User: The target is a ferric uptake regulation protein from Bacteroidales: MNTEQILAHLARHNVKSTANRILIAEAISKHNGPVSMKELETKLQTIDKSSIFRTLTLFSNQHVVHQMEDGNDIVRYELCMSNDDETDSDMHAHFYCEQCQRTTCLHEVDIPKVSLPTGYRLSSVNFMLKGVCPECAVKQKR

The starting design is a 65-residue minibinder: NEDYDAYLFLTIKKNGRIMKVAIKFRGGKWYILMVNEDGVKQSEPFDSLEEAVKEAFKLLEEKLQ

Where do they meet?

Model: The binder's first strand pairs with the target strand running from Arg121 to Lys130. Other binder residues reach the target's Val114–Tyr120 loop, its Gln67–Tyr77 region and its helical residues from Lys49 to Asn61. Changes are always in the binder, and residues numbered above 65 are always the target's. All structures and effects on binding here come from prediction, not laboratory measurement. Each variant is compared with the parent sequence, the best design up to that point.

User: Do A6P and L10A compromise recognition of the target?

Model: Yes, predicted recognition is severely compromised, and no reliable complex emerges. In the parent, Ala6 touches Phe127, and Leu10 rests against Val114, Leu122 and Val125. Proline may distort the pairing strand, while alanine probably leaves that hydrophobic patch uncovered.

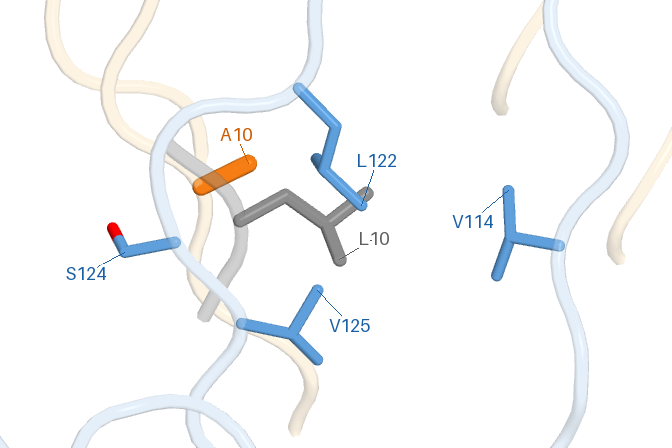
L10A is shown beside target Val114, Leu122 and Val125, with the old side chain gray, the new one orange and target residues blue. Only one of the repeated predictions is pictured each time, with dashes for its possible hydrogen bonds; a bond that most other predictions lack is treated as absent in the text.

User: Is the variant with A6I, L10I, K14Q and E61Q a downgrade from the parent sequence?

Model: Yes, a predicted downgrade, again without a dependable binding arrangement. Besides altering positions 6 and 10, it replaces binder Lys14, which lies against Gly119 and Tyr120, and Glu61, which hydrogen-bonds to Tyr120. No single change can be blamed.

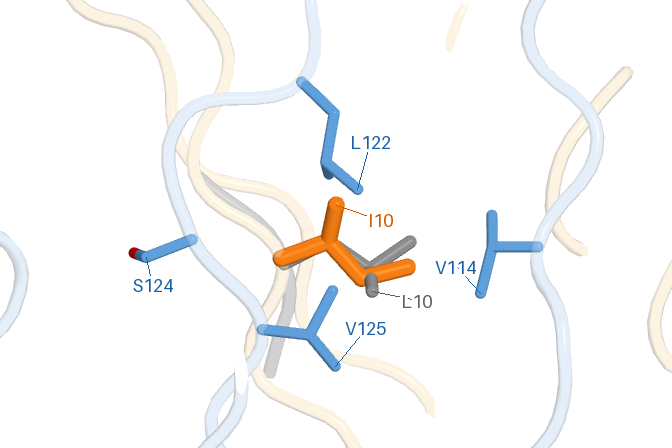
L10I is shown with target Val114, Leu122 and Val125.

User: Say what F9L and T11K do to the interaction.

Model: Nothing notable; the modelled interaction holds. Leu9 keeps Gln67 but loses Phe9's side-chain contacts with Met68 and Asn126. Lys11 trades threonine's hydrogen bond to Ser124 for bonds to target His63 and the backbone of target Asn61. Gains and losses may cancel, and the parent stays.

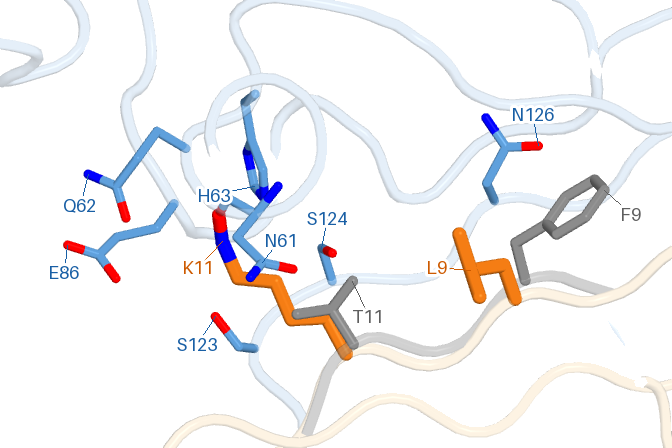
T11K and F9L are shown with target Asn61, His63, Ser124 and Asn126.

User: Does Y7T compromise recognition?

Model: No, predicted recognition improves greatly, and Y7T is carried forward. Tyr7 hydrogen-bonds to Glu69 and leans on Met128 and Lys130, whereas Thr7 keeps only the backbone bond to Met128. Meanwhile, binder Phe9 reaches Val75, and Lys20 reaches target Thr57 and Gln67. A small residue suited to strands may let its neighbors settle more closely.

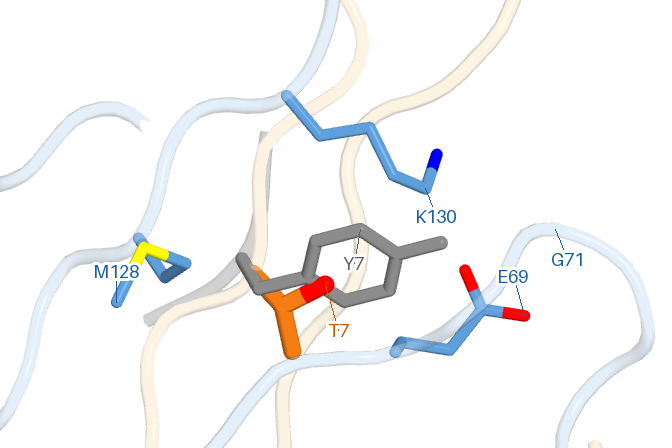
Y7T is shown with target Glu69, Met128 and Lys130.

User: Should F9L with E37D be considered a downgrade?

Model: Yes, the prediction is worse. Leu9 keeps its backbone bond but loses the ring's contacts with Gln67, Met68, Val75 and Asn126. Asp37 appears too short to reach target Lys49, Ser50 and Phe53 as Glu37 does. Since F9L was tolerated alongside T11K, its cost may depend on context.

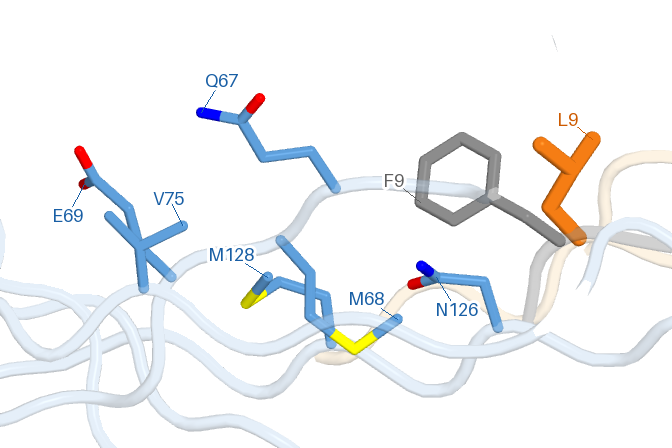
F9L is shown with target Gln67, Met68, Val75 and Asn126.

User: What do T7F, F9S, V35Y and F57V do to the interaction?

Model: They are predicted to loosen it. Phe7 adds no contact, and Ser9 retains only its backbone bond. Tyr35 loses valine's hold on target Phe53 and Val75, while binder Val57 no longer reaches Leu116. The combined loss of nonpolar contact is a plausible cause.

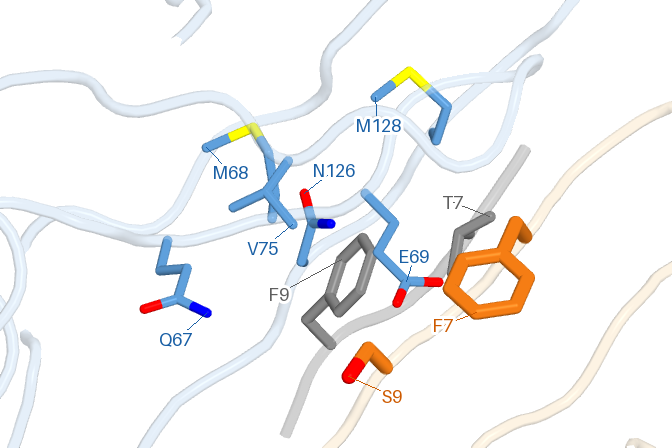
F9S and T7F are shown with target Gln67, Met68, Val75 and Met128.

User: Does T11V compromise recognition?

Model: Yes, in the model it does. Valine keeps the backbone bonds to Ser123 and Ser124 but lacks the hydroxyl that bonds to Ser124. Binder Leu8 also loses Val125, and Phe9 loses Val75, so the cost may extend along the strand.

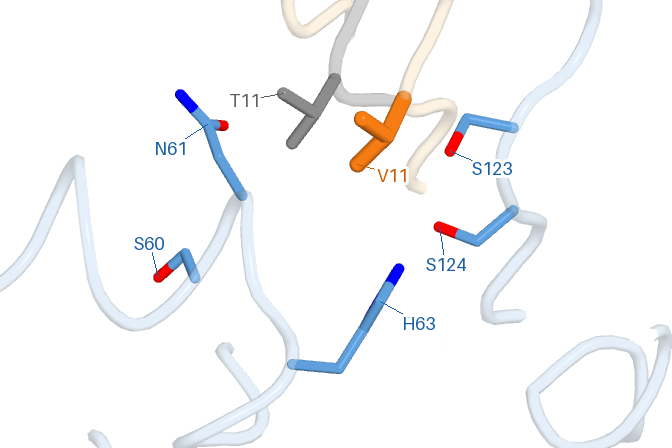
T11V is shown with target Ser123 and Ser124.

User: Is D5Y a downgrade from the parent sequence?

Model: Yes, a predicted downgrade. Tyrosine gains hydrogen bonds to Glu69 and Gly71 but gives up Asp5's salt bridge with Lys130, and binder Lys20 loses target Thr57 and Gln67. The new contacts apparently do not repay those losses.

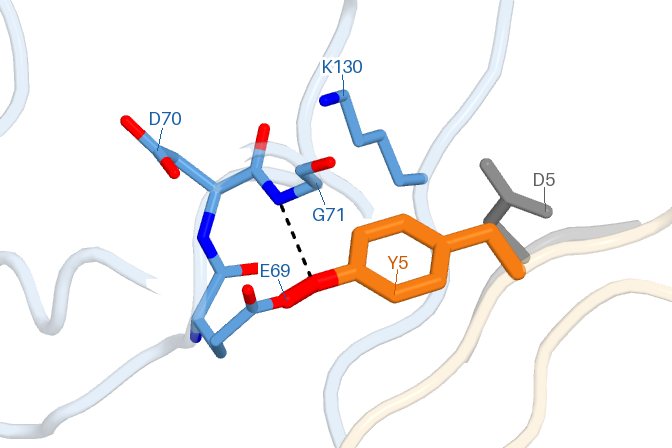
D5Y is shown with target Glu69, Asp70, Gly71 and Lys130.

User: Say what K20Q, R26I, E37A and L60Q do.

Model: They loosen the modelled interaction greatly. Gln20 shifts from target Thr57 and Tyr77 toward target Ser60, Val65 and His66. Ala37 cannot hydrogen-bond to target Ser50, and binder Ile26 and Gln60 lose faint contacts with Gly71 and Tyr120, respectively. The Asp5–Lys130 salt bridge also disappears, but responsibility cannot be assigned to one change.

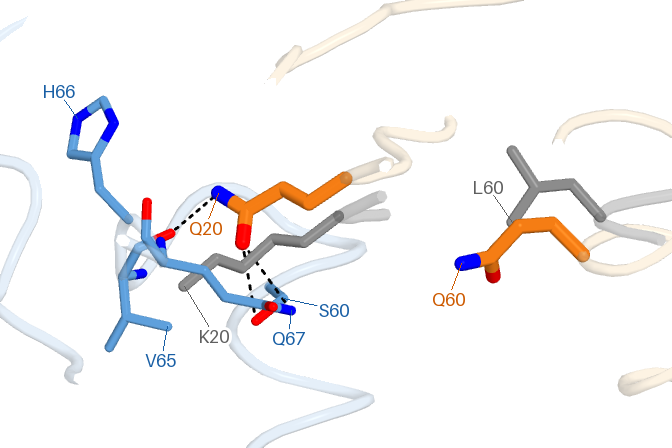
K20Q and L60Q are shown with target Ser60, Val65, His66 and Gln67, the old binder overlaid on the new pose.

User: Does E61K compromise recognition?

Model: No, predicted recognition is essentially unaffected, and the parent stays. Binder Glu61 hydrogen-bonds to Tyr120, which lysine only grazes. That bond seems dispensable.

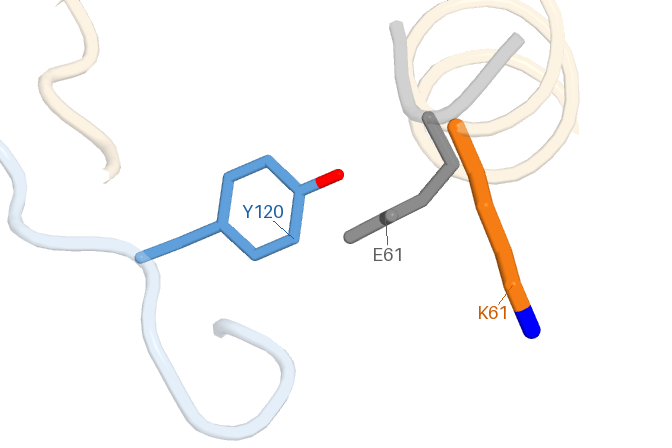
E61K is shown with target Tyr120.

User: Is L8K with V53W a downgrade?

Model: Yes, a large predicted downgrade, with no trustworthy placement of the binder. Leu8 normally meets Val125 and Phe127, and binder Val53 meets Val114. A charge on that hydrophobic surface, crowding by tryptophan, or both could explain it.

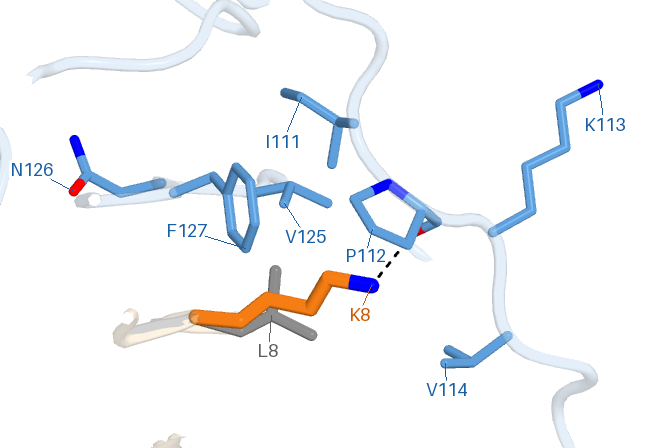
L8K is shown with target Pro112, Val114, Val125 and Phe127.

User: What does F9H do to the interaction?

Model: It is expected to loosen it. Histidine keeps the backbone bond to Asn126 but none of phenylalanine's side-chain contacts. A smaller, more polar ring seems a poor match for the surface around Met68 and Val75.

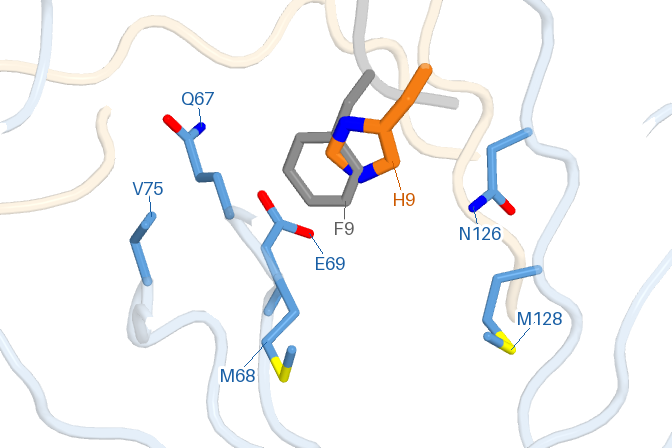
F9H is shown with target Gln67, Met68, Val75 and Asn126.

User: Do K20Q and I32V compromise recognition?

Model: No, predicted recognition improves, and both are carried forward. Like lysine, Gln20 touches target Thr57 and hydrogen-bonds to Gln67, though it lacks the Tyr77 bond here. Position 32 has no consistent target contact before or after. These contacts do not explain the gain.

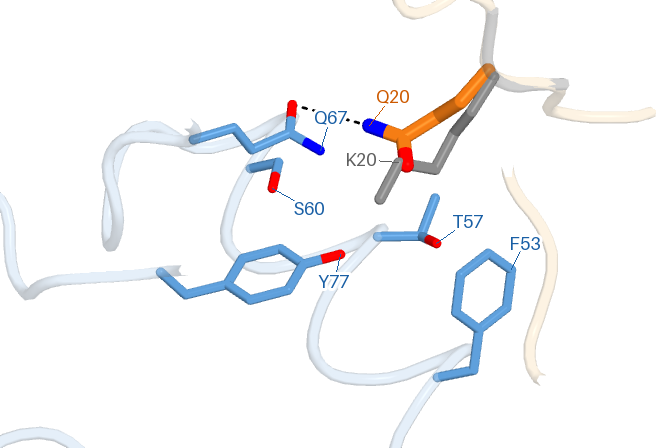
K20Q is shown with target Thr57, Gln67 and Tyr77.

User: Is the variant with Y4M, T11V, K13E and N36S a downgrade?

Model: No, a predicted upgrade, and all four changes join the parent sequence. Lys13 sits near the like-charged Arg121, whereas Glu13 forms a salt bridge with it. Val11 loses the side-chain bond to Ser124 but adds contact with target Ser60, and positions 4 and 36 remain peripheral. The charge reversal is a likely contributor, especially as T11V alone fared worse, but it is not isolated.

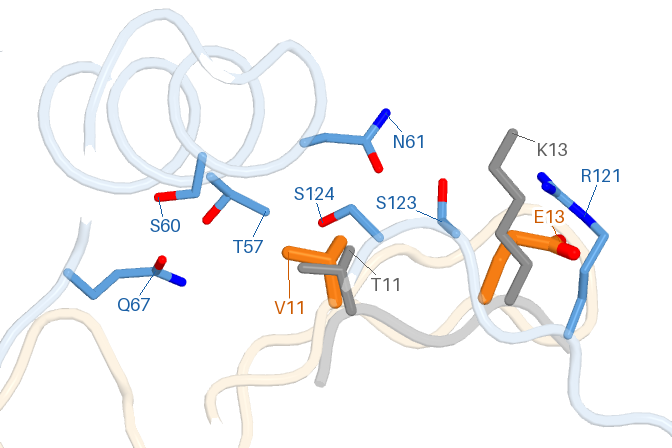
T11V and K13E are shown with target Ser60, Asn61, Arg121 and Ser124.

User: Say what L8V and L49V do.

Model: They sharply loosen the predicted interaction. Leu8 spans Pro112, Val125 and Phe127, but valine reaches only Phe127. Binder Val49 loses leucine's light touch on Pro112 and Lys113. Hydrophobicity without enough reach appears insufficient here.

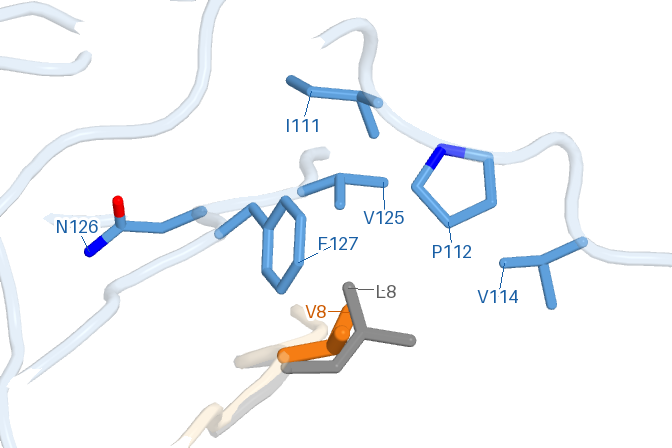
L8V is shown with target Pro112, Val125 and Phe127.

User: Do T7I, F9I, I12Y and D38E compromise recognition?

Model: Yes, severely, according to the model. Ile7 gains Met68, but Ile9 loses Met68, Glu69, Val75 and Met128. Tyr12 keeps Tyr120 while losing Leu122, and Glu38 lacks Asp38's salt bridge with target Lys49. Any of these losses could contribute.

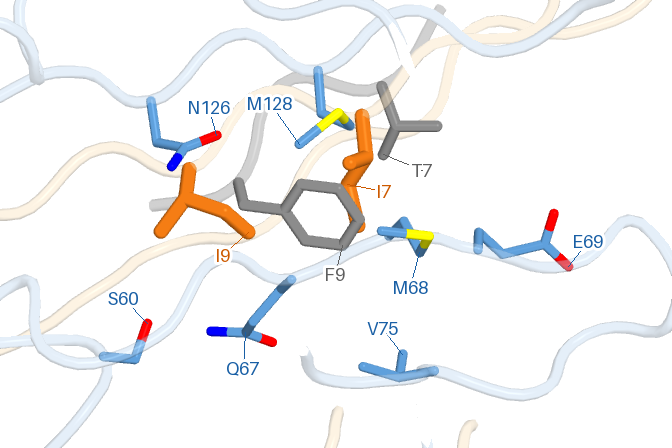
F9I and T7I are shown with target Met68, Glu69, Val75 and Met128.

User: Is S36F a downgrade?

Model: No, it is predicted to be a lateral move, so Ser36 stays. Both side chains merely brush target Phe53, suggesting that this loop position offers a ring little to grip.

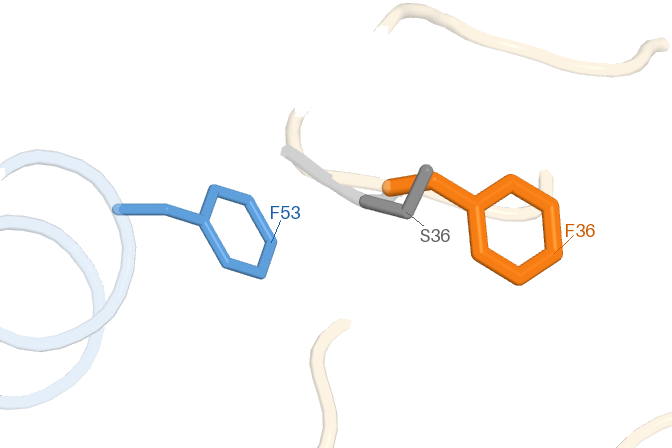
S36F is shown with target Phe53.

User: What do L10I and R26K do to the interaction?

Model: They loosen it in the prediction. Ile10 keeps Val114 but loses Leu122 and Val125, perhaps because it branches closer to the backbone. Lys26 loses arginine's salt bridge with Asp73 and its hydrogen bond to the Gly71 backbone. Both changes look conservative, yet each gives up contacts.

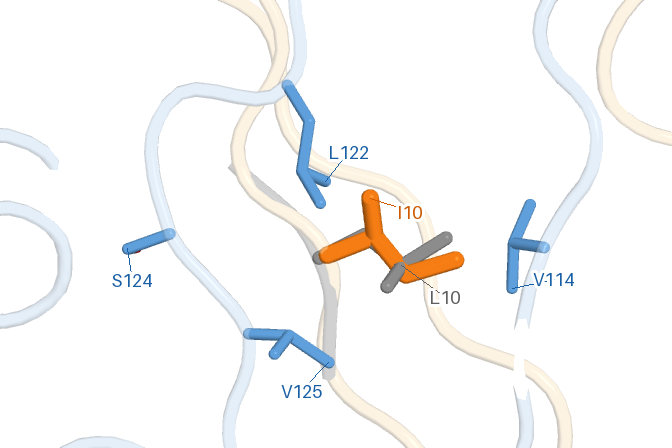
L10I is shown with target Val114, Leu122 and Val125.

User: Which design comes out best overall?

Model: The one carrying Y4M, Y7T, T11V, K13E, K20Q, I32V and N36S. It is predicted to bind far better than the starting design, with a confidently modelled interface.

Its sequence is: NEDMDATLFLVIEKNGRIMQVAIKFRGGKWYVLMVSEDGVKQSEPFDSLEEAVKEAFKLLEEKLQ

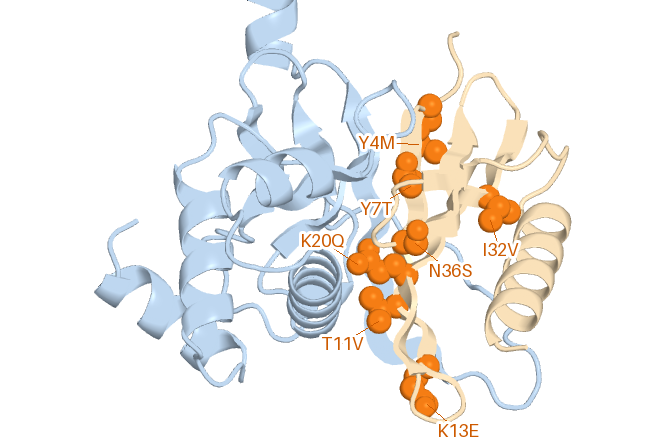
The final complex is shown with the target pale blue, the binder pale orange and side chains that differ from the start as orange spheres.

User: What does this target want from a binder?

Model: The predictions favor a strand that pairs with Arg121–Lys130 through backbone bonds from binder positions 5, 7, 9, 11 and 13. On one face, leucines at 8 and 10 cover the hydrophobic patch from Pro112 to Phe127, while binder Ile12 and Phe57 meet the region around Tyr120. On the other, they favor phenylalanine at 9, against Met68 and Val75, beside a small threonine at 7.

Around this core, the best design pairs binder Asp5 with Lys130, Glu13 with Arg121, Arg26 with Asp73 and Asp38 with target Lys49. Its Gln20 and Glu37 hydrogen-bond to the target's helical region, though much of this evidence comes from combined changes. Binder positions 36 and 61 tolerate the substitutions tried.

The predictions argue against tyrosine at 5 or 7 and histidine at 9. Less directly, they disfavor proline in the pairing strand, a charge at 8, and shorter or beta-branched replacements for the leucines at 8 and 10.